Researcher: This site on a helix-turn-helix domain-containing protein from Bacillaceae mixes greasy side chains with acidic ones and exposed loop backbone. A binder has to cover the first while finding polar partners for the rest.

The target is: MKHQIEEFELESRIGEWLEKSGYRKDYVAKRLGVGIRQLNKYINGDSFPSVPRLFMMAELFGCTADDLYRKKAPKP

The starting design, a 70-residue minibinder with three helices, is: MSEDERNRRAQAAILEFFRLIEKKGKKMSDKEIRKMAKELLKSIGWSENDEEMVNLMAKFIRKKLKKLKQ

Co-folded model of the target and the binder:
């Protein structure tokens, strides 16, 4: 990639990490200070967590902050 | 710009920042790691004086670099 980083799509991996963690959704939502509906939006990619919430999830799941998202290939 | 779009841009910047760290792939002192953590947070509009956030970002950077070591 030699261009800019501003216009690629992001794929949420939060649901994958949540499932592997074994934590219940309501527990994770409570730890983040959001409702389950908002957490589902993070999982589905319909909304993006703030940086502190991203960091909280990474810490909770035992990964790094960049593990929670993946760059989607742009469509030609 | 909506707060959600600002958050998306921050996540994208974090992804690309870690890709650059992976490409560098080498020795960085603890001082250098902490400086990079502050630079990233500042670039995405977060306070570099938020020591808890700086410590977390530095921890993530160290974890990523450790995986590259061998």

Modeller: All the structures and outcomes here are computed, not measured: each effect comes from comparing predicted interfaces. Every variant is judged against the current lead, initially the starting design.

Researcher: What does glutamate 16 to tyrosine do in the binder's first helix?

Modeller: It ranks lower. Glu16 rests against the target's Ile5, whereas the tyrosine meets Phe8. Meanwhile the binder's Met53 loses the target's Val51 and Pro52, so accommodating the ring may disturb the fit elsewhere.

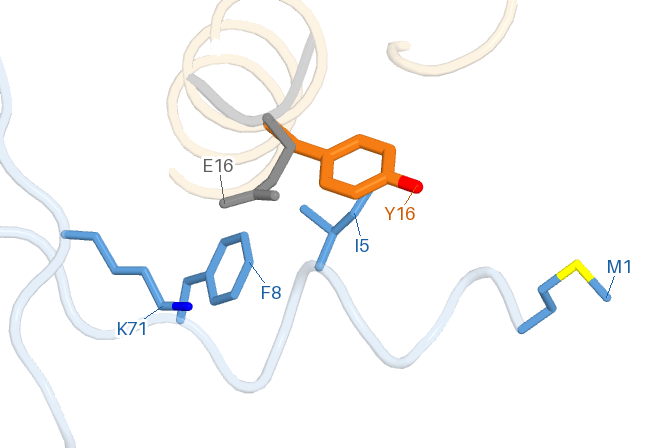
Glutamate 16 to tyrosine near the target's Ile5 and Phe8, with the old side chain gray, the new one orange and target residues blue. Only one of the repeated predictions is pictured each time, with dashes for its possible hydrogen bonds; only those that persist from model to model count as bonds in the text.

Researcher: And glutamine 11 to isoleucine, in the same helix?

Modeller: It scores about level. Gln11 hydrogen-bonds to the backbone of the target's Pro49 and touches Leu54 and Tyr69. Isoleucine cannot make that bond but nestles among Leu10, Phe48, Pro49 and Tyr69, and the nonpolar contact plausibly compensates.

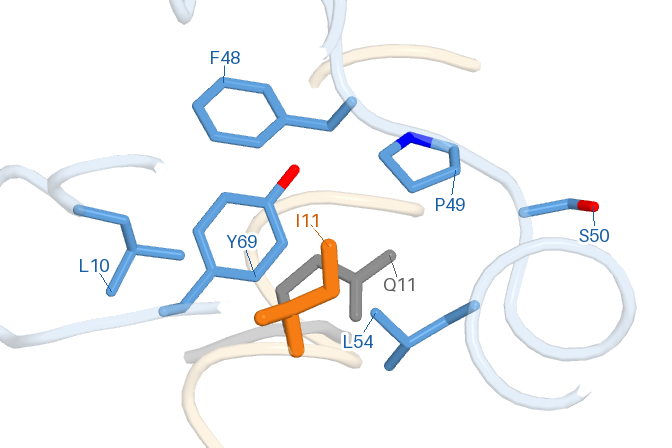
Glutamine 11 to isoleucine, with the target's Leu10, Phe48, Pro49 and Tyr69.

Researcher: How about isoleucine 14 to threonine, a turn further along?

Modeller: That ranks far lower. Ile14 lies against the target's Ala65 and Asp66, which the smaller, polar threonine only grazes. The binder's Phe60 also loses Ala65, and its Lys64 loses a salt bridge to Asp67. Nonpolar bulk here probably helps seat the third helix too.

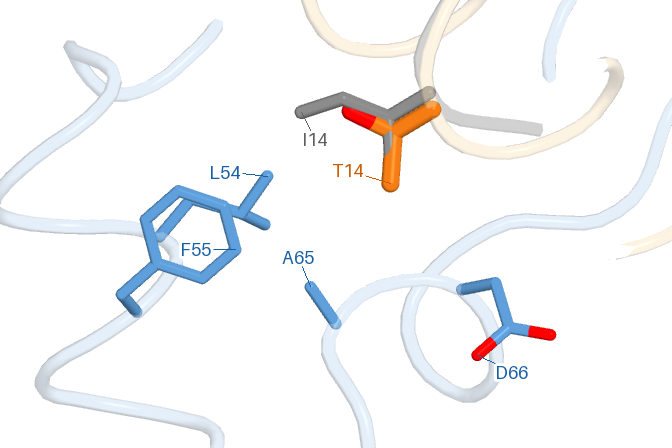
Isoleucine 14 to threonine beside the target's Ala65 and Asp66.

Researcher: Near the start of the first helix, what about aspartate 4 to glutamate?

Modeller: The rank is essentially unchanged. Both acids hydrogen-bond to the target's Ser47 and the backbone of Phe48, so this loop seems to tolerate the extra length.

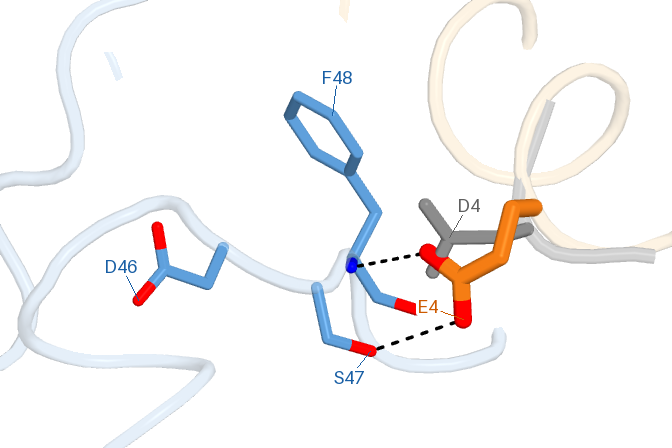
Aspartate 4 to glutamate by the target's Ser47 and Phe48.

Researcher: What happens with glutamate 16 to methionine?

Modeller: It scores about the same as the current lead. Like tyrosine, methionine trades the target's Ile5 for Phe8. Neither that switch nor losing the charge therefore explains tyrosine's result; a flexible chain may simply fit more easily than a ring.

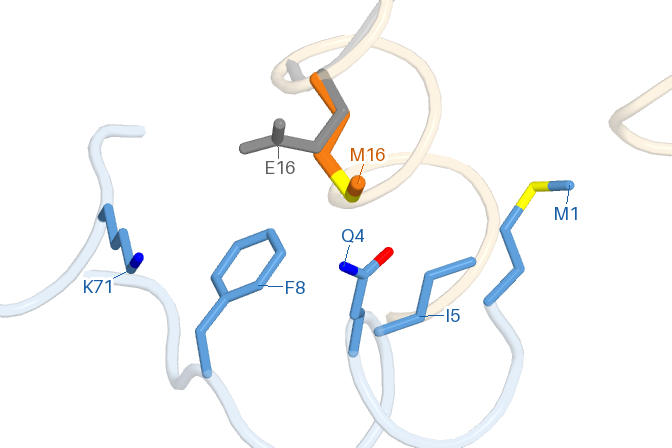
Glutamate 16 to methionine near the target's Ile5 and Phe8.

Researcher: And aspartate 4 to asparagine?

Modeller: It is computed to be neutral. The amide keeps the hydrogen bonds to the target's Ser47 and Phe48 backbone, suggesting that the negative charge is dispensable.

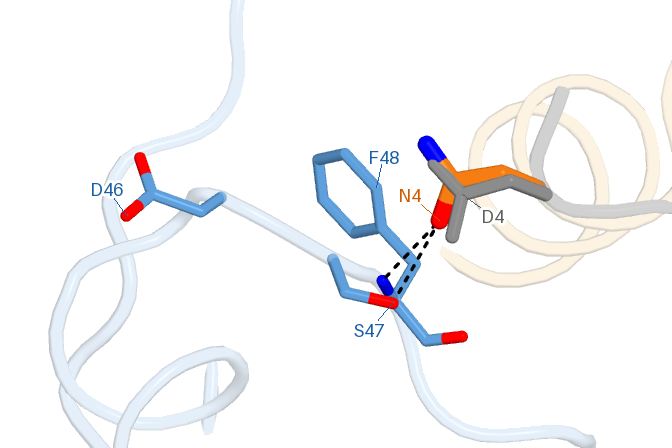
Aspartate 4 to asparagine with the target's Asp46, Ser47 and Phe48.

Researcher: In the third helix, what does methionine 57 to leucine do?

Modeller: It ranks higher, and this variant becomes the current lead. Both side chains lean on the target's Phe55, so the contacts don't explain the gain. Leucine suits helices and has fewer rotatable bonds, which may give the ring a steadier partner.

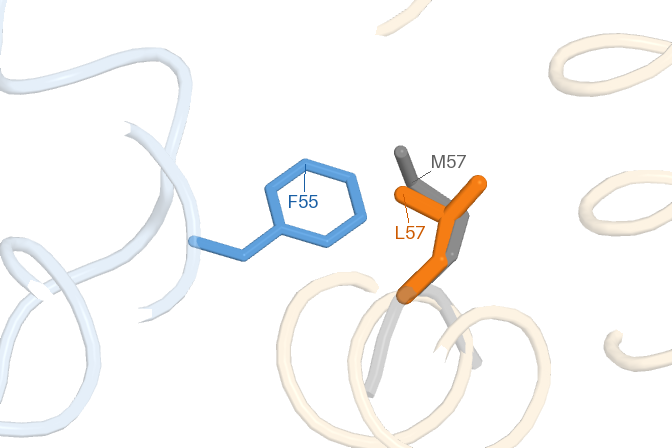
Methionine 57 to leucine against the target's Phe55.

Researcher: What about isoleucine 44 to methionine, in the second helix?

Modeller: It scores far below the current lead, which now carries Leu57. Either residue reaches the target's Val51, but the binder's Met53 loses Val51 and Pro52, and its Ala12 loses Leu10. The longer chain may unsettle its neighbors.

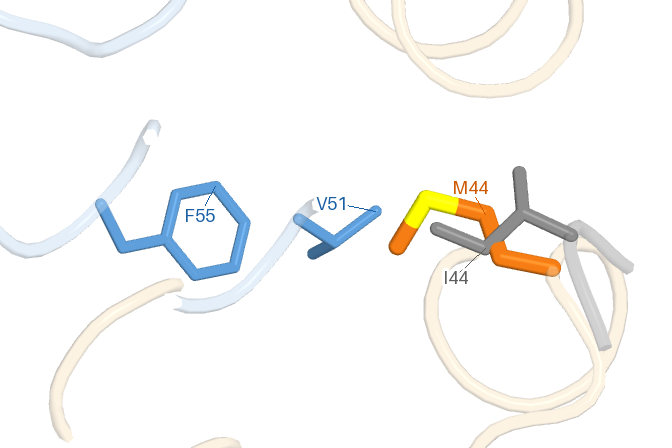
Isoleucine 44 to methionine near the target's Val51 and Phe55.

Researcher: Back in the first helix, how does phenylalanine 18 to isoleucine fare?

Modeller: It is computed to be strongly unfavorable. Contact with the target's Asp66 survives, yet the binder's Met53 comes away from Phe55 and its Phe60 from Ala58. I infer that the ring helps hold the binder's helices in position.

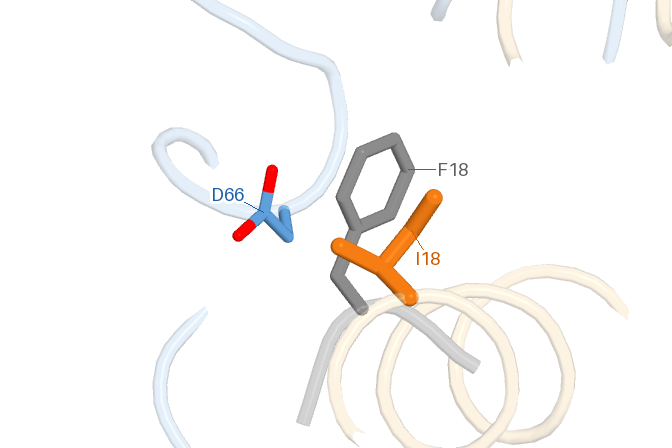
Phenylalanine 18 to isoleucine beside the target's Asp66.

Researcher: And lysine 59 to arginine, in the third helix?

Modeller: That variant ranks lower. Both bases form a salt bridge with the target's Glu59, so the bulkier group adds no new partner. The binder's Met53 loses Val51 and Pro52, though no direct contact explains that shift.

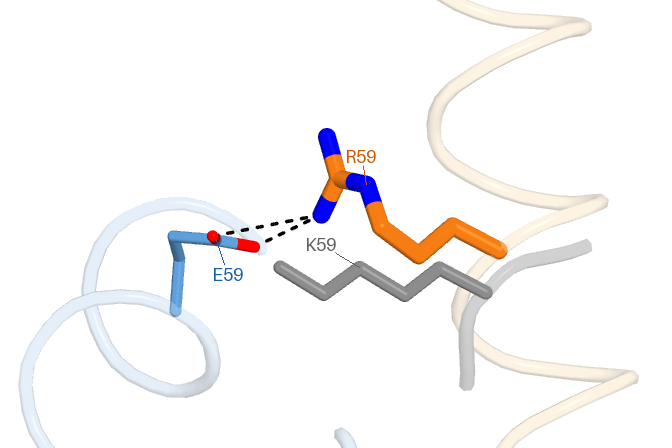
Lysine 59 to arginine facing the target's Glu59.

Researcher: What comes of asparagine 7 to phenylalanine, in the first helix?

Modeller: It ranks far lower. Asn7 hydrogen-bonds to the backbone of the target's Phe48. The ring keeps contact with Phe48 and Pro49 and adds Leu10, Leu54 and Tyr69, but that bond disappears, as do those from the binder's Asp4 and Gln11 to the same loop. Extra greasy contact apparently cannot replace this polar network.

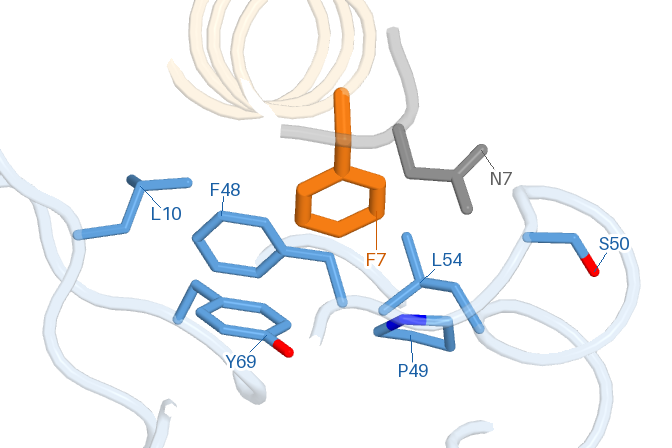
Asparagine 7 to phenylalanine among the target's Leu10, Phe48, Pro49, Leu54 and Tyr69.

Researcher: How about phenylalanine 18 to valine?

Modeller: It scores below the current lead. As with isoleucine, the target's Asp66 stays in contact while the binder's Met53 loses Phe55, again suggesting a supporting role for the ring. The contacts leave it unclear why valine costs less than isoleucine.

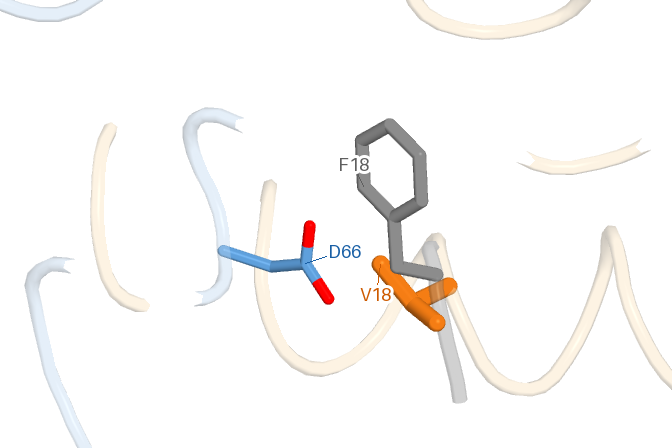
Phenylalanine 18 to valine next to the target's Asp66.

Researcher: What does alanine 12 to isoleucine do, also in the first helix?

Modeller: The mutation is computed to be unfavorable. Alanine already touches the target's Phe8 and Leu10, and isoleucine finds no further partner, while the binder's Leu15 loses Arg70. Space here may be limited.

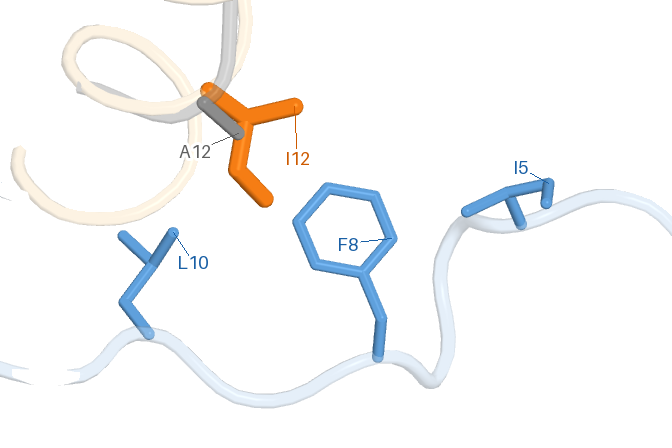
Alanine 12 to isoleucine by the target's Phe8 and Leu10.

Researcher: And alanine 12 to tyrosine?

Modeller: This also ranks lower. Tyrosine keeps the target's Phe8 and Leu10 and extends to Lys71, so lost contacts aren't the explanation. Both substitutions fit the idea that a small residue lets the helix sit comfortably here.

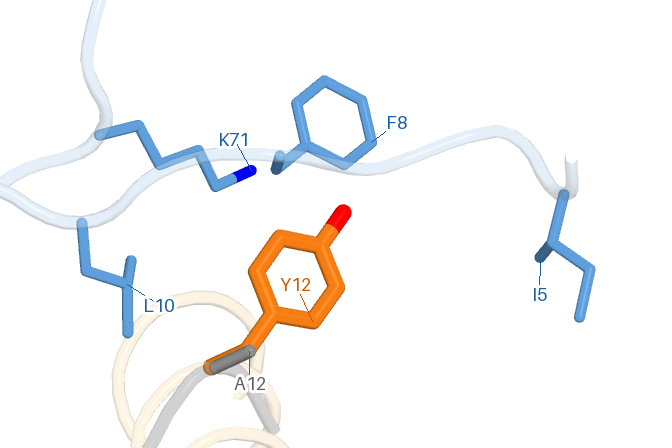
Alanine 12 to tyrosine with the target's Phe8, Leu10 and Lys71.

Researcher: In the third helix, what about methionine 53 to leucine?

Modeller: It scores above the current lead and takes its place. Met53 spans the target's Val51, Pro52 and Phe55, and leucine keeps Pro52 and Phe55. Val51 now meets the binder's loop residue Trp46 instead of its Ile44. A compact side chain may let this hydrophobic cluster settle better.

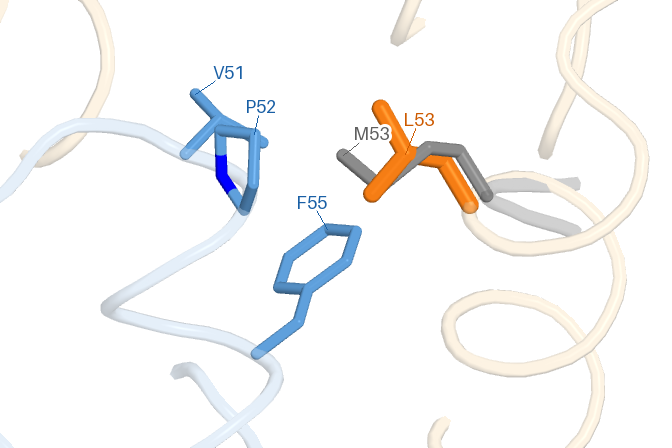
Methionine 53 to leucine against the target's Val51, Pro52 and Phe55.

Researcher: And phenylalanine 60 to glutamine, further along that helix?

Modeller: It ranks lower than the current lead, which has both leucines. Phe60 covers the target's Phe55, Ala58, Thr64 and Ala65. Glutamine hydrogen-bonds to Glu59 and the Ala65 backbone but gives up Ala58, and the binder's Lys63 loses its bond to the Gly62 backbone. The new bonds seem a poor exchange for a broad nonpolar face.

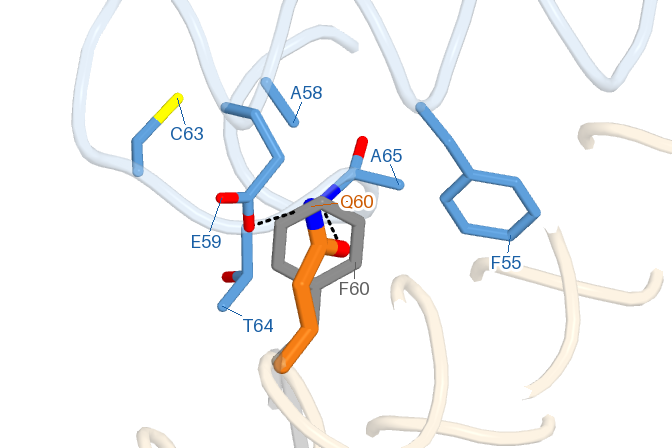
Phenylalanine 60 to glutamine among the target's Phe55, Ala58, Glu59, Thr64 and Ala65.

Researcher: Which design comes out best overall?

Modeller: The one combining methionine 57 to leucine with methionine 53 to leucine. It ranks far higher than the start and its predicted interface is confident, though whether it really binds is unknown.

Its sequence is: MSEDERNRRAQAAILEFFRLIEKKGKKMSDKEIRKMAKELLKSIGWSENDEELVNLLAKFIRKKLKKLKQ

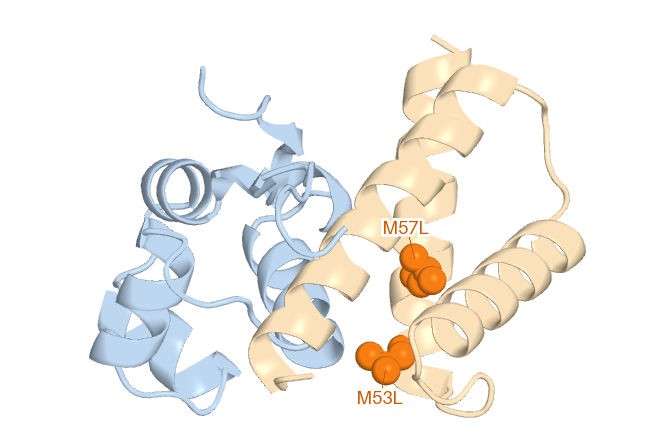
The final complex, with the target pale blue, the binder pale orange and the side chains that differ from the start as orange spheres.

Researcher: So what does this target want from a binder?

Modeller: The predictions favor nonpolar cover for the target's helix bearing Val51, Pro52 and Phe55, supplied by the binder's Leu41, Trp46, Leu53, Leu56, Leu57 and Phe60. Leucine is preferred to methionine at 53 and 57, and a ring to an amide at 60.

Along the target's loop from Ser47 to Pro49, they favor hydrogen bonding, particularly from the binder's Asn7. Binder position 4 accepts either acid or asparagine, and position 11 tolerates isoleucine. The target's Glu59, Asp66 and Asp67 pair with the binder's Lys59 and Lys64, with lysine preferred to arginine at 59.

They also favor keeping the binder's Ala12 small, Phe18 aromatic, and Ile14 and Ile44 as they are, although those isoleucines may now act indirectly. The changes to avoid are rings at 7 and 16, bulk at 12, threonine at 14, smaller branched residues at 18 and methionine at 44. Touching more of the target does not by itself improve predicted binding.